Fitting a nanobody to a bacterial carrier domain

How does a binder fit a surface where acidic side chains, hydrophobic patches and exposed backbone lie close together? That is the problem posed by the loops and helices of this site on a bacterial carrier domain-containing protein.

Target sequence: MSLNKKAIEAAIKARIVEIAAETGDDASELGVDEIIPATGLIDSTGLLELIAWYEKTYQIPLAQEEINIDNLGSLARMAEFVLRKKGLL

Starting nanobody (VHH): EVQLLESGGGEVQPGGSLRLSCAASGFTFSLDAMSWYRQAPGKQREWVSVIMLQGMIFYAESVKGRFTISRDNAKNTLYLQMSSLRAEDTAVYYCAKSRKFREGGGADYWGQGTLVTVKP

A model of the two together, with the target as the first chain:
Amino acid sequence: MSLNKKAIEAAIKARIVEIAAETGDDASELGVDEIIPATGLIDSTGLLELIAWYEKTYQIPLAQEEINIDNLGSLARMAEFVLRKKGLL
Amino acid sequence: EVQLLESGGGEVQPGGSLRLSCAASGFTFSLDAMSWYRQAPGKQREWVSVIMLQGMIFYAESVKGRFTISRDNAKNTLYLQMSSLRAEDTAVYYCAKSRKFREGGGADYWGQGTLVTVKP
Repeated sequence: MSLNKKAIEAAIKARIVEIAAETGDDASELGVDEIIPATGLIDSTGLLELIAWYEKTYQIPLAQEEINIDNLGSLARMAEFVLRKKGLL
Repeated sequence: EVQLLESGGGEVQPGGSLRLSCAASGFTFSLDAMSWYRQAPGKQREWVSVIMLQGMIFYAESVKGRFTISRDNAKNTLYLQMSSLRAEDTAVYYCAKSRKFREGGGADYWGQGTLVTVKP
């Protein structure tokens, strides 16, 4: 019961804040429904780093076709995808 | 003073094509991610596409394969080539620059919009 949507959103946001800070950006006010690539808070390298961290952290191997904006484009979407992959929705 | 001016909208039949342009000024265009959003009457504004600094591009699933985003950094201009247009593509289309530090907290920067109408 410790894995829930809000907790996952917070963990992903914390990682994004760390990645953004490496390039001098502040992601602390990132909203859960914002499209992460469109915010400009992290670059292409940061997106790849985020996806690698996400796959490893949640132990969810991602097929190439699953890596898209509908599944992974926002905090809310990424959290929901984890829960669905683990059968917790 | 960030300024974004969209153009190229108009009326088109289903299956038709339009090319939207966005003239940008007041920031270093080549250093920002640029996006298109749209707002249909009575609906919330929705994200359409983004082009990132190093050329990575994403599309909303509803437009993937039909729309192409591009940019010309020499002209500070963002483009959206739309093809195979459908009635549900009718909307005001907005150019948006990436969010970054905002004085006073923040809204993204938007243009005034250009209307695309797809008539049956």

Every structure and binding outcome here is computed, with no measurement behind it. Residues are numbered sequentially along each chain rather than by an antibody scheme. Substitutions are always in the binder, and each candidate is built from and compared with the best design so far.

S35 in CDR1 grazes target A38, and M56 in CDR2 rests against target S44. In your view, does S35→T/M56→L make the binder stick better?

Prediction: No, it makes binding worse. The candidate has no reliable pose, so contacts cannot explain the loss, and neither substitution can be singled out.

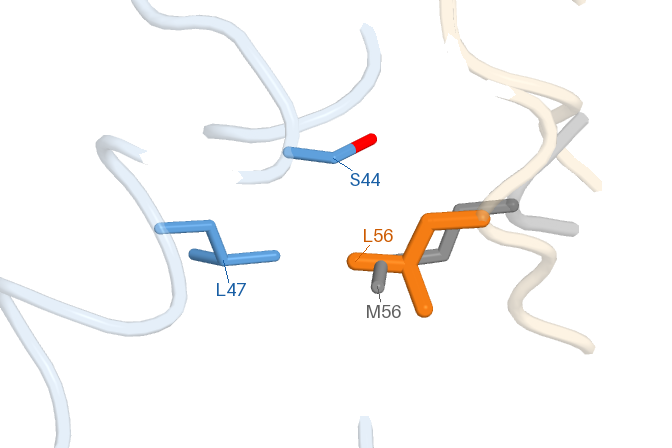
M56→L is shown near target S44 and L47, with the old side chain gray, the new one orange and target residues blue. Here and below, any dashes link polar atoms that lie close in one sampled model; a bond that most other predictions lack is treated as absent in the text.

A33 in CDR1 lightly brushes target P37 and G40, while the binder's M56 lies against target S44. Is A33→H/M56→Y expected to sacrifice binding strength?

Prediction: Yes, a great deal is sacrificed. No dependable pose emerges. Both substitutions introduce rings, so crowding at either position is a possible cause.

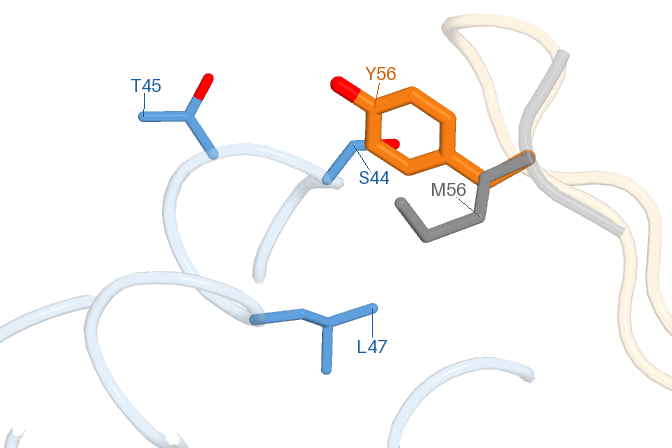
M56→Y is laid onto the earlier design's pose beside target S44, T45 and L47.

The binder's S35 just reaches target A38, and S98 in CDR3 skims target A38, T39 and G40. By your best estimate, does S35→G/S98→D strengthen, weaken or preserve binding?

Prediction: It weakens binding greatly, by this estimate, and the starting design stays. The pose is uncertain. An added carboxylate may be unwelcome near an acidic target, but its effect cannot be separated from the glycine's.

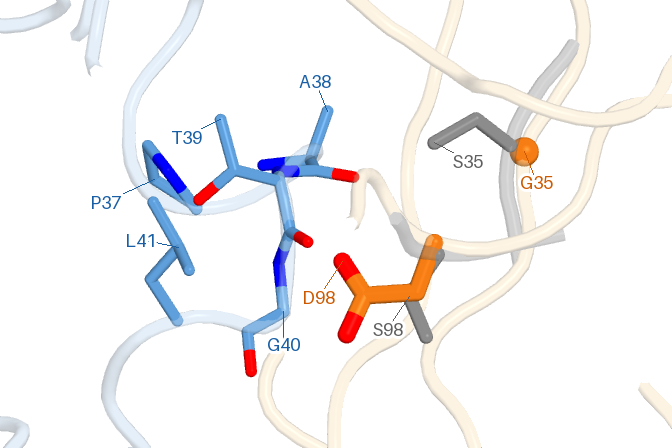
S35→G/S98→D is laid onto the earlier design's pose along target P37 through L41.

Those same serines make only glancing contact, S35 with target A38 and S98 with target A38 through G40. Would you expect S35→T/S98→G to make the binder stick better?

Prediction: Yes, it improves binding, and both substitutions carry forward. T35 now sits firmly against target A38, while G98 still only skims the target. In CDR2, M52 gains contact with target S44, and the binder's Q54 hydrogen-bonds to that serine's backbone. Threonine's extra methyl may fill a gap while glycine lets CDR3 settle, though the credit belongs to the pair.

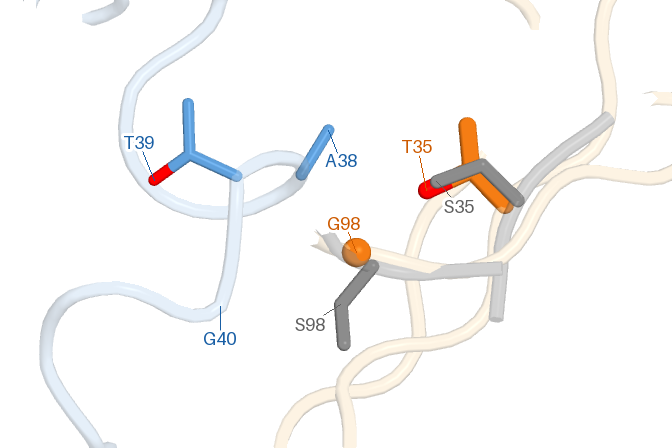
S35→T/S98→G is shown with target A38, T39 and G40.

The binder's M56 now lies across target S44, L47 and L48, with a backbone hydrogen bond to that serine. Is M56→L expected to sacrifice binding strength?

Prediction: No, strength is roughly preserved, though without a gain methionine stays. L56 keeps only the packing against target S44, and the binder's D108 comes near the like charge of target E34. The lost contacts appear dispensable when the replacement is aliphatic and similar in size.

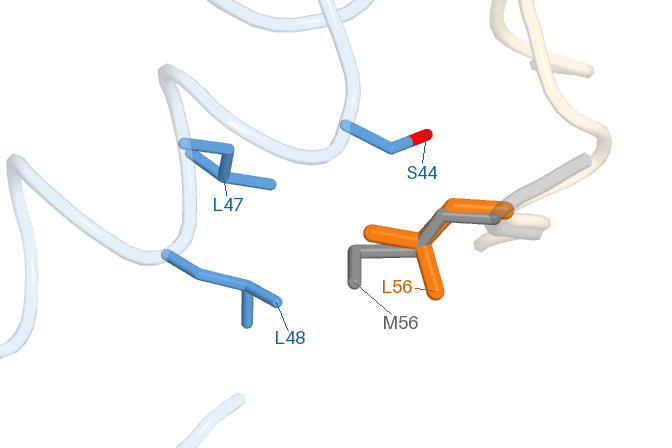
M56→L is shown with target S44, L47 and L48.

The binder's A33 now presses against target A38, and V50 in CDR2 covers target P37 and A38. Would you estimate that A33→Q/V50→F strengthens, weakens or preserves binding?

Prediction: It weakens binding sharply. The candidate cannot be placed with confidence. Both side chains grow where the fit is already close, so either or both may hold the surfaces apart.

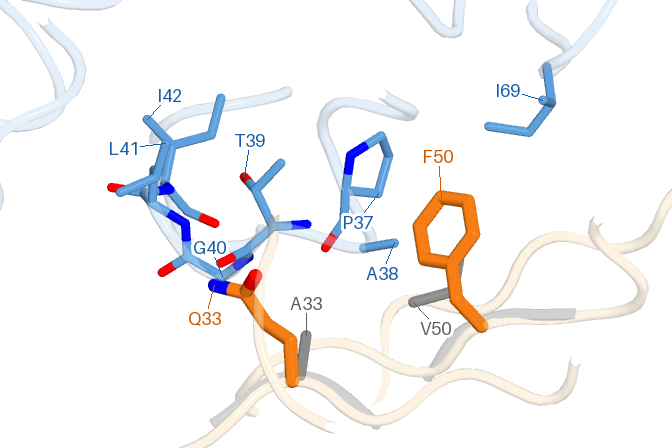
A33→Q/V50→F is laid onto the earlier design's pose near target P37 through I42 and I69.

K100 in CDR3 lies against target D25 and forms a salt bridge with it. In your view, does K100→N make the binder stick better?

Prediction: No, it makes binding much worse, and lysine stays. There is no trustworthy pose to inspect, but asparagine is shorter and neutral, so losing the salt bridge is a likely cause.

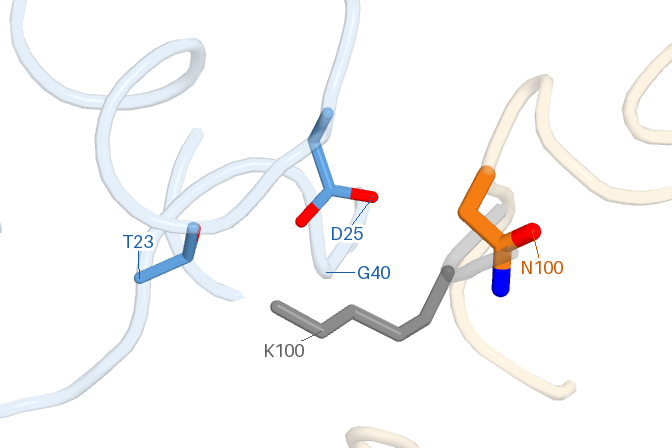
K100→N is shown with target T23, D25 and G40.

Q54 in CDR2 rests on target D43 and hydrogen-bonds both to it and to the backbone of target S44. Is Q54→G expected to sacrifice binding strength?

Prediction: No, strength improves greatly, and this becomes the best design so far. G54 hardly reaches target S44, but the backbone of the binder's G55 gains a hydrogen bond to that serine, while the binder's M52 loses contact with it. Glycine probably permits a loop shape worth more than glutamine's own contacts.

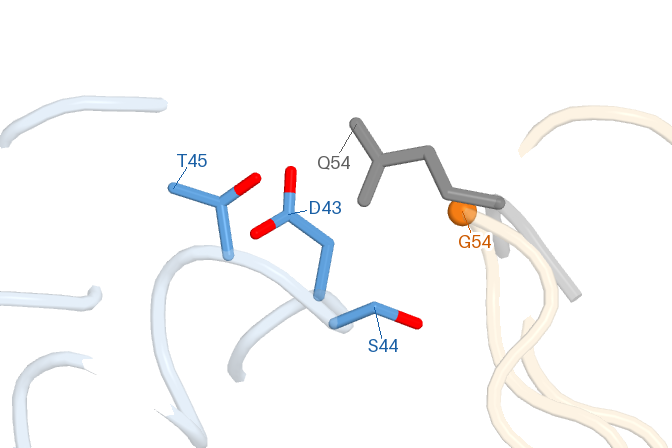
Q54→G is shown with target D43, S44 and T45.

The binder's G98 only brushes target A38, T39 and G40. By your best estimate, does G98→T strengthen, weaken or preserve binding?

Prediction: It weakens binding greatly, by this estimate. T98 fits against target A38 and T39 and hydrogen-bonds to the latter's backbone. However, the binder's T35 loses its packing with target A38, and its L53 parts from target D43. The branched side chain seems to win local contacts by disturbing the wider fit.

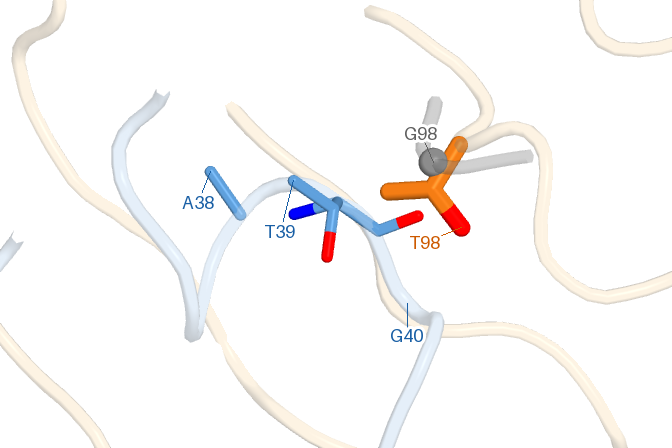
G98→T is shown with target A38, T39 and G40.

The binder's G54 makes only faint contact with target S44. Would you expect G54→E to make the binder stick better?

Prediction: No, it makes binding much worse. E54 lies against target D43 and S44 and hydrogen-bonds to the serine's side chain and backbone, but brings its negative charge close to the aspartate's. The binder's L53 loses its contact with target D43 and its backbone hydrogen bonds to target S44. Repulsion and an altered loop shape may both contribute.

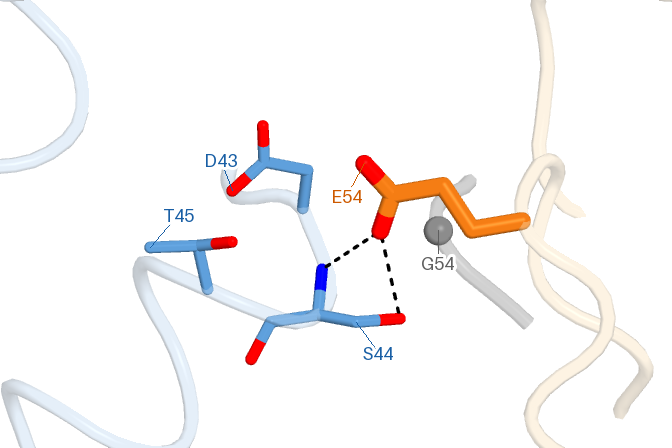
G54→E is shown with target D43, S44 and T45.

A107 in CDR3 has no lasting contact with the target. Is A107→K expected to sacrifice binding strength?

Prediction: No, strength improves, and the lysine carries forward. K107 makes no lasting contact either, and the binder's D108 approaches the like charge of target E34, so contacts do not explain the gain. Longer-range attraction to the acidic target is one possibility.

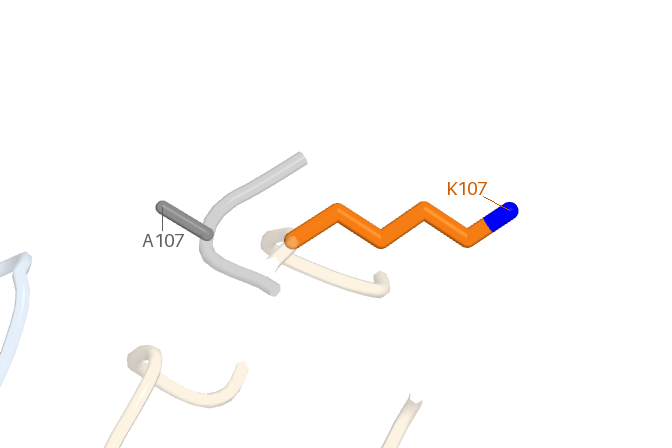
A107→K is shown with the old binder laid onto the new pose and no target residue close enough to draw.

D32 in CDR1 grazes target T39 and G40. F101 in CDR3 leans on target G24 and D25, its backbone hydrogen-bonding to the latter. Would you estimate that D32→G/F101→L strengthens, weakens or preserves binding?

Prediction: It weakens binding. G32 has no stable contact, while L101 keeps the hydrogen bond but sits against target D25 and D26. The binder's A33 and R99 lose their packing against target A38 and T39, respectively. A looser CDR1 or the missing ring could be responsible.

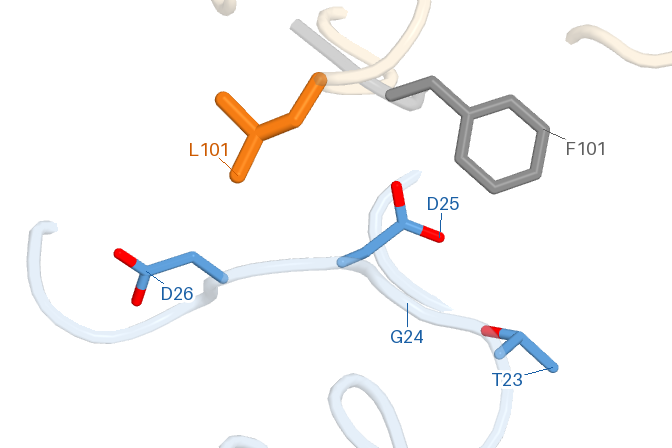
F101→L is shown with target T23 through D26.

The methyl group of the binder's A33 nestles against target A38. In your view, does A33→V make the binder stick better?

Prediction: No, it makes binding much worse. V33 reaches both target A38 and G40, but the binder loses packing from L53 to target D43 and from R99 to target T39, along with its G55 hydrogen bond to target S44. Extra bulk here probably wedges the interface open, which would also fit the candidates carrying histidine or glutamine at this position.

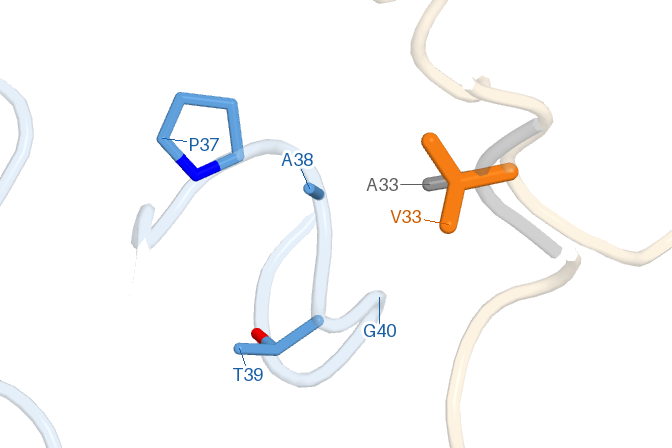
A33→V is shown with target P37 through G40.

In CDR2, M56 spans target S44, L47 and L48, and F58 covers target P37, L47 and I69. Is M56→H/F58→I expected to sacrifice binding strength?

Prediction: Yes, much of it is sacrificed. No convincing pose is found. Histidine is more polar than methionine and isoleucine is smaller than phenylalanine, so the pair may cover this hydrophobic patch poorly.

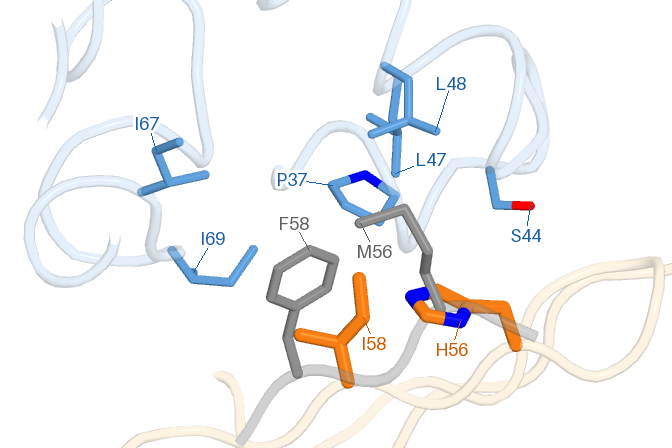
M56→H/F58→I is shown with target P37, S44, L47, L48, I67 and I69.

The binder's M56 hydrogen-bonds through its backbone to target S44 and lies along target S44, L47 and L48. By your best estimate, does M56→F strengthen, weaken or preserve binding?

Prediction: It weakens binding, by this estimate. F56 keeps those contacts except the one with target L47. The binder's A33 also loses its packing with target A38, as does its F101 with target G24 and D25. Since leucine is tolerated here, the likely trouble is a large, rigid ring shifting the binder.

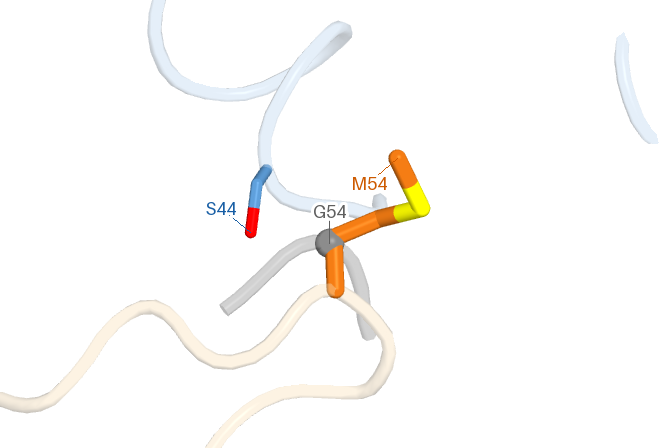
G54→M is shown with target S44.



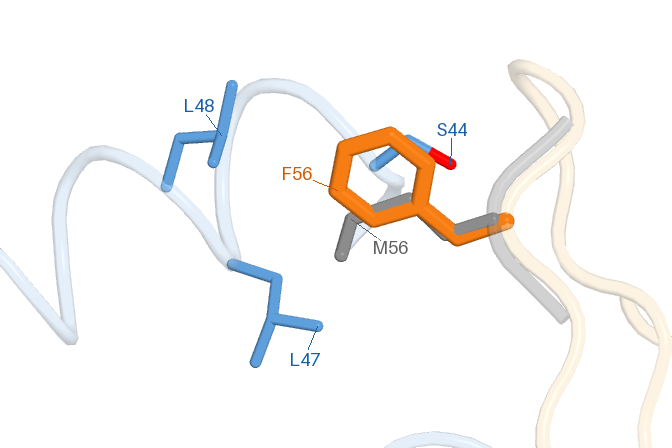
M56→F is shown with target S44, L47 and L48.

Another candidate, tried just before M56→F and built from the same design, changes the binder's G54, which scarcely meets target S44. Would you expect G54→M to make the binder stick better?

Prediction: No, it makes binding much worse. M54 rests against target S44, but the binder's L53 loses its contact with target D43 and its backbone hydrogen bonds to target S44. Neutral methionine causes the same losses as glutamate, suggesting that the side chain itself is a problem, whatever its charge.

The best design overall carries S35→T/Q54→G/S98→G/A107→K. It has a confidently modelled interface and is predicted to bind far better than the starting nanobody.

Final sequence: EVQLLESGGGEVQPGGSLRLSCAASGFTFSLDAMTWYRQAPGKQREWVSVIMLGGMIFYAESVKGRFTISRDNAKNTLYLQMSSLRAEDTAVYYCAKGRKFREGGGKDYWGQGTLVTVKP

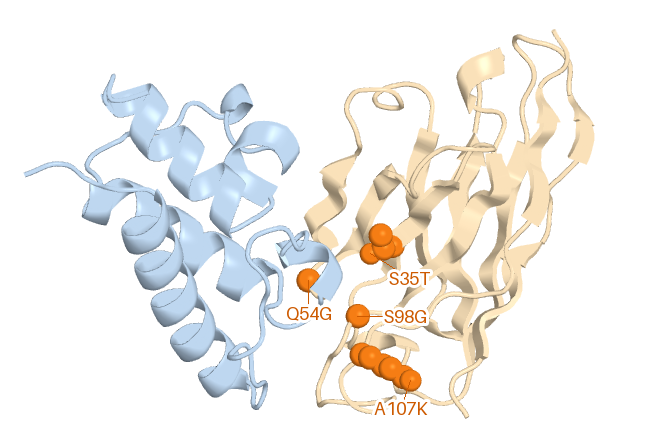
The whole final complex is shown with the target pale blue, the binder pale orange and side chains that differ from the start as orange spheres.

What does this target want from a binder? The predictions favor hydrophobic cover from the binder's W47, V50, M52, M56 and F58 over target I35, P37, A38, L47, L48 and I69, with leucine acceptable at binder position 56. They favor small residues facing target A38 through G40: the binder's A33, T35 and G98. They also favor glycine at binder position 54, with the flanking L53 and G55 backbones hydrogen-bonding to target S44.

In CDR3 they favor positive charge, with R99 paired to target E34, K100 paired to target D25, and K107 helping without a direct partner. They disfavor added bulk at binder positions 33, 54 and 98, a ring at 56, and loss of the lysine at 100. In these models, a new local contact is a poor trade when it unseats the rest of the interface.